Client: My target is a bacterial thiamine-binding protein domain-containing protein, with this sequence: MKVIVDFCLVPIGVGVSVSKYIAECEKILAEAGLKTQLHAYGTNIEGDWEDVFKAIQRCHERVHEMGAPRISSTIRLGTRTDREQTMEDKVRSVQEKLQVT

The starting binder is a nanobody: EVQLVESGGGLVQAGGSLRLSCAASGFTSIILLMDWYRQAPGKQRVVVASIFRDGETDYSNSVKGRFTISRDNAKNTVYLQMNSLKPEDTAVYYCAALELLPDGRSKFYWGQGTQVTVSS

The two are predicted to dock like this:
């Protein structure tokens, strides 16, 4: 089953700079072969349900290894079964619906 | 075209030192991190050292205190100084880089690898 996820991982107890933890998570997602798009508040991820959540678990494990004692994550996900849809298709569909005429 | 070219591998006796170099070229966007990985015979490829965009570094426990990763931003080159080498450090060493594209996608690149052999 395909899933599209908006994933935000926040390490807690590591000071104010979190860029290295975000970079490691992006690496893990890329190594898993997942389609990703980093944005201001997290990373959009597209892939098979099991692969996506396995990679999210690996992100938590790695960030703990790097010294973060606590992690808070927010995940917003969507699935659909009536047709295939990609992250690009979702953006294009909204753009088409915003057209006047 | 993106290229990572390693050099500096070879044969060294236990207790010796080597310095690996990784010359990076062809990147058009931000490099978030650069890594050294190694793959020992019959083992999985594992990261041993990382250097992040802000200059912070991270090391695996097996090499901490013996290996030092560094970067020359002017030359787009990353180094791995390997001291107090042990036969267990024998592996193919790979340079790797994570590029962040302007649209938010990430791409991960590998070098060709360089052999390091530590004799007892």

How does it sit on the target?

Consultant: The structures and the effects of mutations are all inferred from a model's predictions, not measured. Numbering runs sequentially along each chain, without an antibody scheme.

The nanobody covers a helix and a neighboring strand. In CDR1, Leu32 lies against target Glu26, Leu33 covers target Ala23 and Lys27, and Asp35 forms a salt bridge with that lysine while sitting near the like-charged target Glu24. Framework Tyr37 hydrogen-bonds to target Lys27 and Glu31. In CDR2, Phe52 rests on target Lys20, Ala23 and Glu24, while Glu56 and Asp58 pair with target Lys20 and Arg62.

CDR3 meets the helix through Leu98, Phe108 and a hydrogen bond from Ser106 to target Glu26. Its Leu100, Asp103 and Gly104 hold the target strand at Gln37 and Leu38. This design is our first reference.

Client: What do D103N and G104K do in CDR3?

Consultant: Together they are predicted to destabilize the complex. In the reference, Asp103 has a backbone hydrogen bond with target Gln37, and Gly104 pairs main chain to main chain with target Leu38. The mutant cannot be placed reliably. Glycine may allow a loop shape that lysine resists, though the two mutations aren't separated.

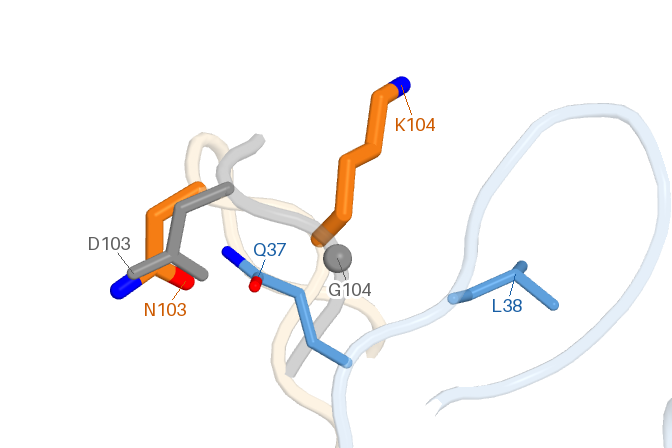
G104K and D103N by target Gln37 and Leu38, with old side chains gray, new ones orange and target residues blue. These views use one predicted model apiece and draw its polar contacts as dashes; the text follows the consensus of the predictions, so the two can differ.

Client: How about L32I in CDR1 with D103Q?

Consultant: That design scores far below the reference. With no dependable pose, I can't say what becomes of Leu32's packing against target Glu26 or the bond to target Gln37. Isoleucine branches closer to the backbone and glutamine is longer than aspartate, so either could upset the fit.

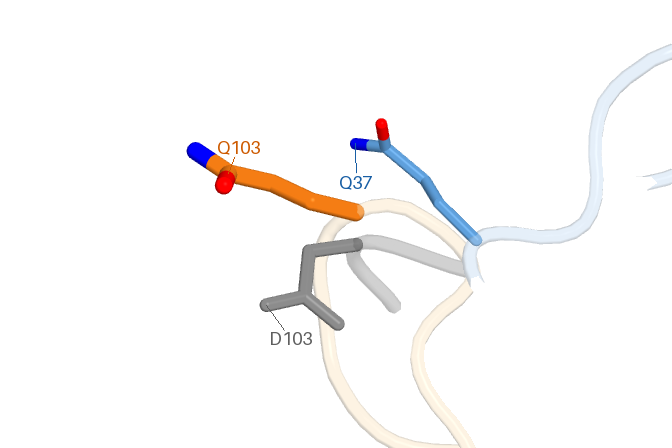
D103Q beside target Gln37.

Client: And F52Y in CDR2?

Consultant: It is predicted to stabilize the complex, and this design becomes the reference. The ring still lies on target Lys20, Ala23 and Glu24, and now also hydrogen-bonds to Glu24. The likely benefit is that tyrosine keeps the aromatic packing while offering a hydroxyl to the carboxylate beside it.

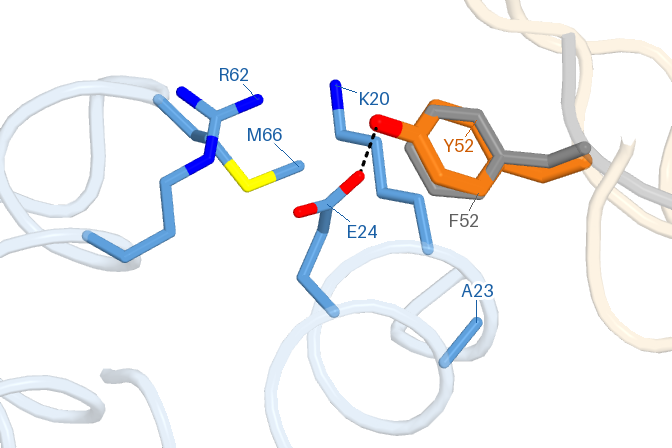
F52Y among target Lys20, Ala23, Glu24, Arg62 and Met66.

Client: What if Y52F is combined with F108L in CDR3?

Consultant: The pair is predicted to be harmless, with about the same result, so the reference stands. Phe52 touches target Lys20, Ala23 and Met66 but loses Glu24. Hydrogen bonds also vanish from binder Asp54 to target Ser17 and Ser19, and from binder Glu56 to Ser17. Position 108 shifts from target Lys27 to Glu31. Since tyrosine alone is helpful, leucine may be offsetting its removal.

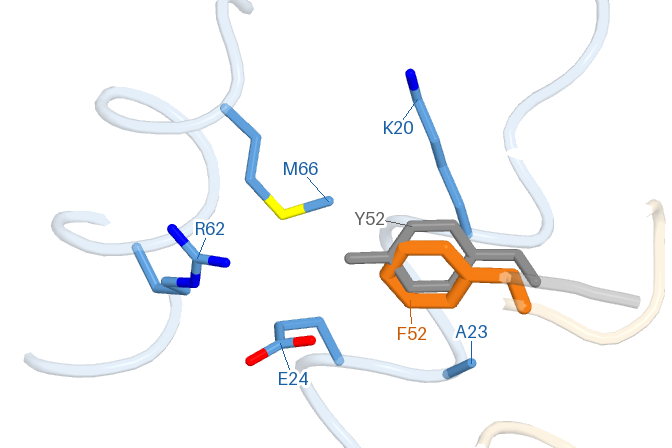
Y52F with target Lys20, Ala23, Glu24, Arg62 and Met66.

Client: How does Y52T fare with R105K in CDR3?

Consultant: It is computed to be strongly unfavorable, and no trustworthy pose emerges. Threonine has a hydroxyl but is probably too short to replace Tyr52's packing or reach target Glu24. Arg105 only grazes target Thr36, so I suspect the missing ring, without proof.

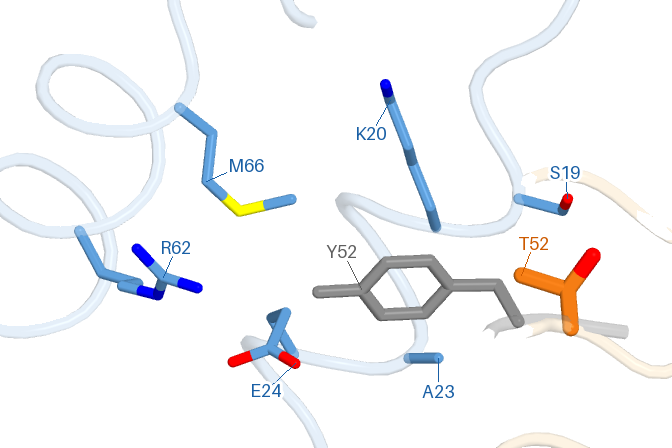
Y52T near target Lys20, Ala23 and Glu24.

Client: And R105K alongside L32Y?

Consultant: This design scores below the reference. Leu32 contacts target Ala23 and Glu26 in the reference, whereas Tyr32 keeps only Ala23. Lys105 gains a salt bridge to target Glu88, which may be too little to make up for a poorly fitting ring.

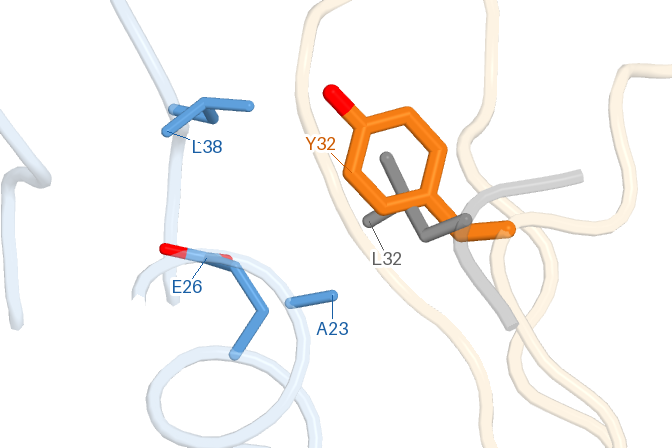
L32Y beside target Ala23, Glu26 and Leu38.

Client: What happens with Y52E and G104I?

Consultant: They are predicted to destabilize the complex greatly. The new contacts are uncertain, but both mutations are suspect. Glutamate puts a negative charge where tyrosine bonds to the acidic target Glu24, and isoleucine may strain the backbone that pairs with target Leu38.

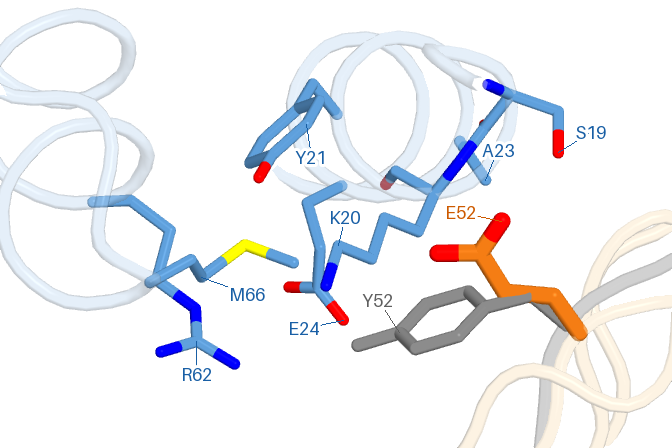
Y52E, overlaid on the earlier design's pose, near target Lys20, Ala23 and Glu24.

Client: What about L32V and L33Y together in CDR1?

Consultant: The prediction is that they are very harmful, leaving no clear binding pose. The two leucines cover target Ala23, Glu26 and Lys27. Valine shortens one side chain and tyrosine enlarges the other, which could spoil their close fit to the helix.

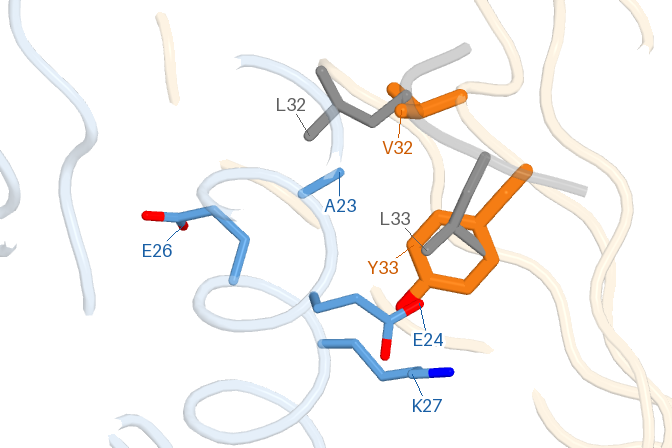
L33Y and L32V with target Ala23, Glu24, Glu26 and Lys27.

Client: And S50R with E56Q in CDR2?

Consultant: That scores far below the reference, and its placement is unreliable. Glu56 has a hydrogen bond to target Ser17 and a salt bridge to target Lys20, and neutral glutamine cannot keep the charge pairing. Ser50 only brushes target Glu24. Arginine would complement that acid, but there may be no room for it.

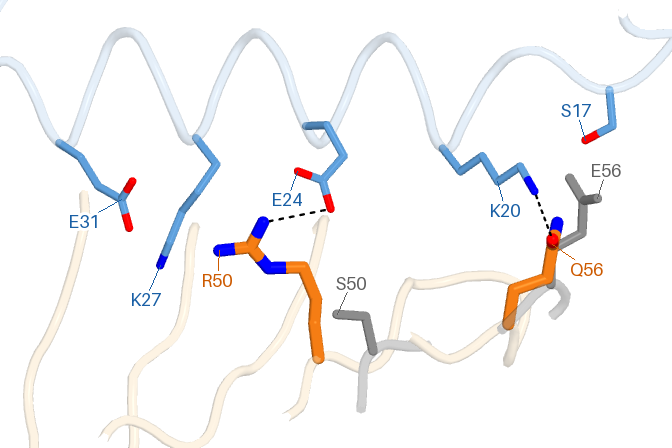
E56Q and S50R near target Ser17, Lys20, Glu24, Lys27 and Glu31.

Client: What does R105Q do alone?

Consultant: It is computed to be roughly neutral, so the reference is unchanged. Arginine skims target Thr36, and glutamine skims Thr36 and Gln37. The positive charge seems dispensable here.

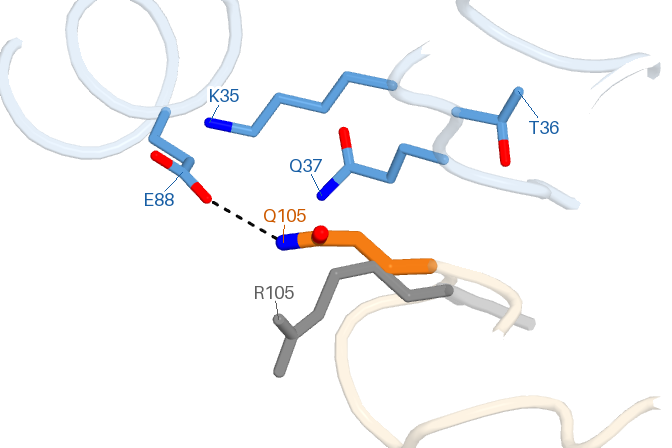
R105Q beside target Lys35, Thr36, Gln37 and Glu88.

Client: And R105Q with F108L?

Consultant: This pair is predicted to be helpful, and both mutations join Tyr52 in the reference. Phe108 rests on target Lys27, while Leu108 reaches both Lys27 and Glu31. Binder Leu33 also gains contact with target Glu24, and Gln105 makes only glancing contacts. Because R105Q alone changes little, the gain points to leucine, at least in this pairing. It may settle against the helix more easily than a rigid ring.

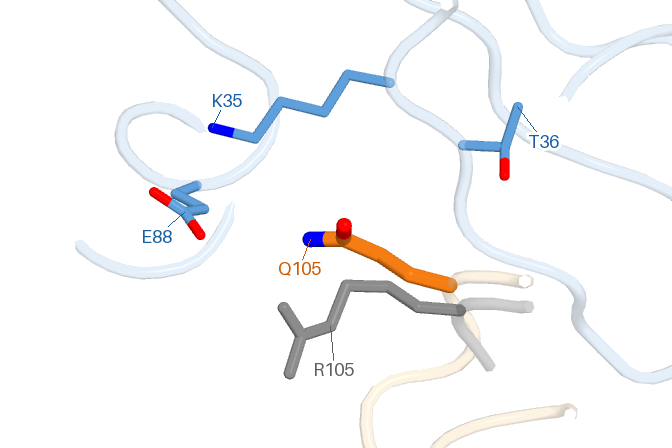
R105Q with target Lys35, Thr36 and Glu88.

Client: How do L33F and S106D compare with that?

Consultant: They score far below it, with no credible pose. Leu33 fits against target Ala23, Glu24 and Lys27, where phenylalanine may be too bulky. Ser106 hydrogen-bonds to target Glu26, which aspartate would be expected to repel.

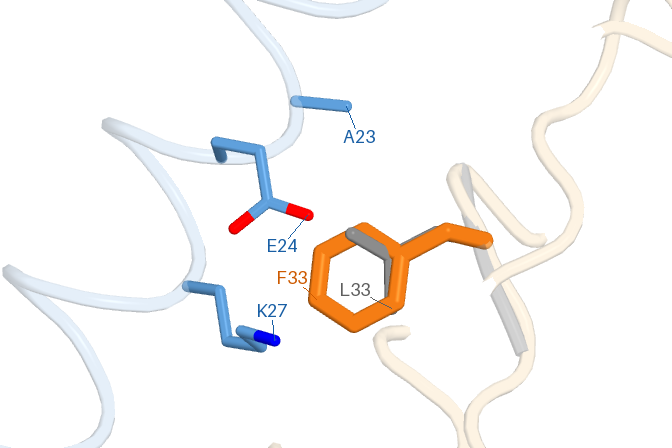
L33F, overlaid on the earlier design's pose, by target Ala23, Glu24 and Lys27.

Client: What about I31V in CDR1 with Y52F?

Consultant: The combination is computed to be unfavorable. Neither residue at position 31 has a consistent target contact. Phe52 again gives up target Glu24, including the hydrogen bond, and touches Met66. Binder Leu33 also loses Glu24, and binder Asp54 loses its bond to target Ser19. This fits a useful role for the hydroxyl, though an indirect effect of Val31 is possible.

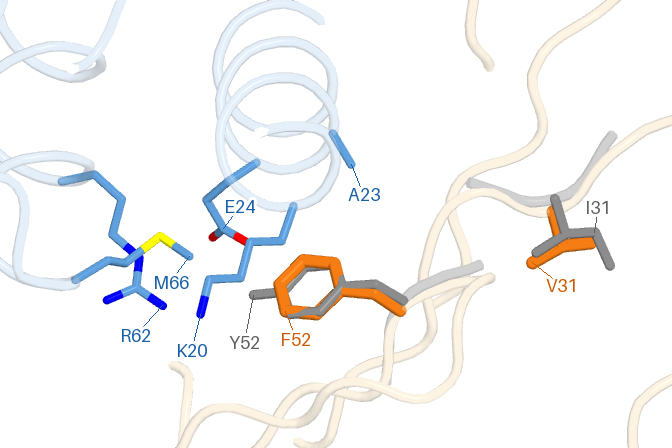
Y52F and I31V with target Lys20, Ala23, Glu24, Arg62 and Met66.

Client: And L33M with D103S?

Consultant: These are predicted to stabilize the complex, and both are carried into the reference. Met33 covers the same target Ala23, Glu24 and Lys27, and Ser103 keeps the backbone hydrogen bond with target Gln37. Binder Gln105 now packs against target Thr36. Such similar contacts don't clearly explain the gain. Flexible methionine might follow the helix better, but neither mutation can be credited alone.

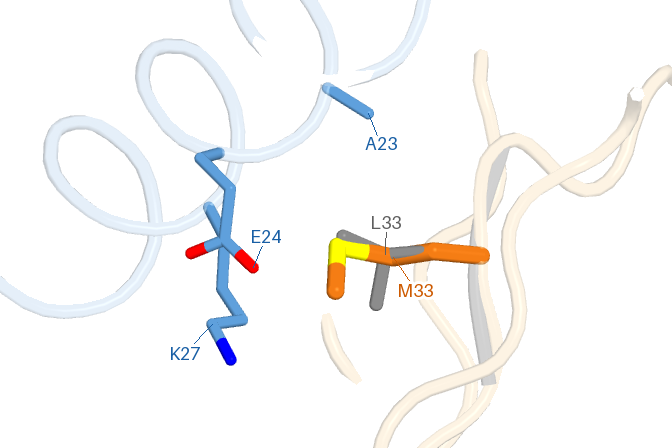
L33M against target Ala23, Glu24 and Lys27.

Client: What follows from M33Q and S106K?

Consultant: A large destabilization is predicted, and the pose is unresolved. Glutamine resembles methionine in size but brings a polar amide to the patch around target Ala23. Lysine could attract target Glu26, yet may be too long for the spot where serine bonds to it.

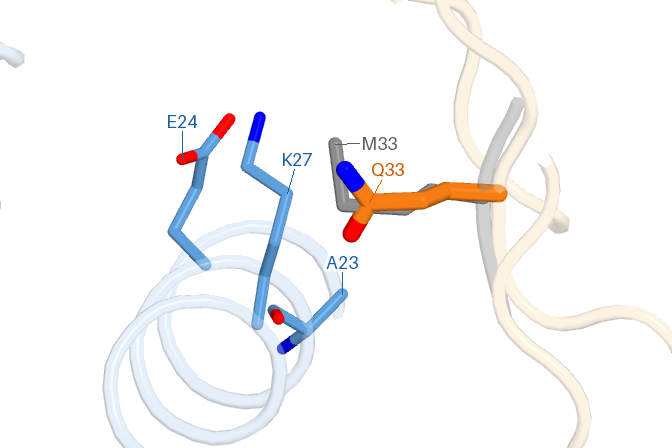
M33Q, overlaid on the earlier design's pose, by target Ala23, Glu24 and Lys27.

Client: How about D35E in CDR1 with S106D?

Consultant: That design scores far below the reference. Glu35 keeps the salt bridge to target Lys27 but brings its charge close to target Glu24. Asp106 lies against target Glu26, replacing a hydrogen bond with an encounter between two acids. Repulsion at either site probably outweighs the bond that binder Glu56 gains to target Ser17.

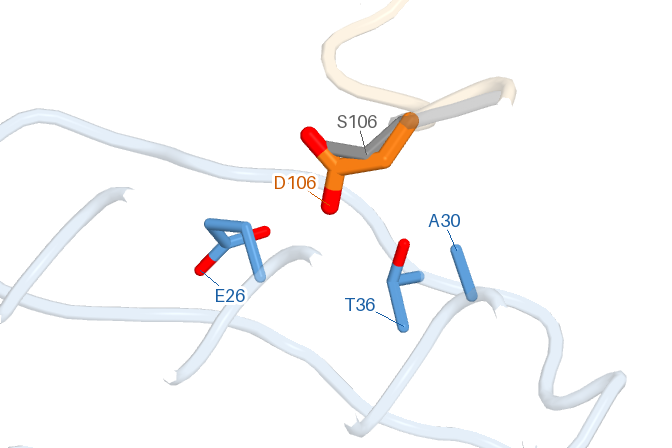
S106D beside target Glu26, Ala30 and Thr36.

Client: And M33N with L108K?

Consultant: They are predicted to be very harmful. Asn33 hydrogen-bonds to target Lys27 but retains only Ala23 of methionine's packing partners. Lys108 leaves target Glu31 and hardly meets Lys27. Binder Tyr37 loses its bonds to both of those residues, and binder Asp54 its bond to target Ser19. New contacts elsewhere, such as binder Leu98 on target Ala23, apparently don't compensate.

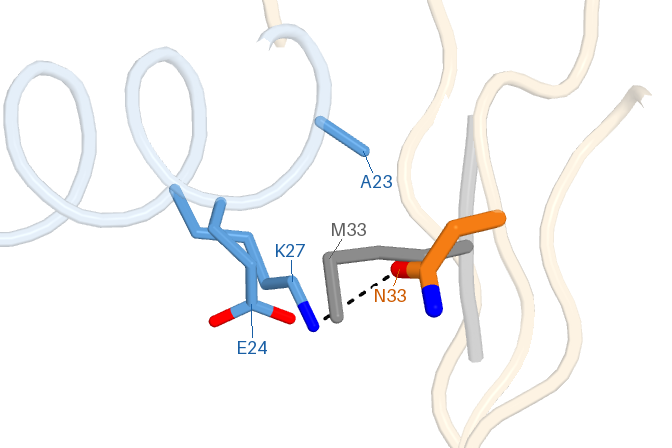
M33N near target Ala23, Glu24 and Lys27.

Client: Which design is best overall?

Consultant: The one carrying L33M, F52Y, D103S, R105Q and F108L. It scores far above the start, although its predicted interface is only moderately confident. Its sequence is: EVQLVESGGGLVQAGGSLRLSCAASGFTSIILMMDWYRQAPGKQRVVVASIYRDGETDYSNSVKGRFTISRDNAKNTVYLQMNSLKPEDTAVYYCAALELLPSGQSKLYWGQGTQVTVSS

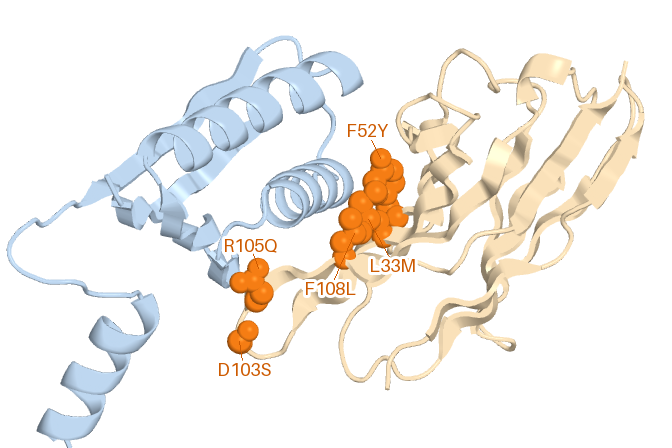
The whole final complex, with the target pale blue, the binder pale orange and side chains that differ from the start as orange spheres.

Client: So what does this target want from a binder?

Consultant: The predictions favor nonpolar packing along the helix, with polar partners for its charged side chains. The clearest preference is tyrosine at binder position 52, covering target Lys20 and bonding to Glu24. Leucine at 32, methionine or leucine at 33, and leucine at 108 also appear to suit, though that evidence comes from paired mutations.

The best design keeps binder Asp35, Glu56 and Asp58 opposite target Lys27, Lys20 and Arg62. Its Tyr37 bonds to target Lys27 and Glu31, its Asp54 to target Ser17 and Ser19, and its small Ser106 to target Glu26. Along the strand, binder Ser103 and Gly104 make backbone hydrogen bonds, Leu100 covers target Leu38, and Gln105 bonds to target Leu34 and Thr36.

The predictions disfavor designs that remove the ring at 52, put aromatic or polar side chains at 33, replace Gly104 with something bulky, or charge position 106. They also argue against bringing acids close to target Glu24 or Glu26, where a hydroxyl appears to be the better partner.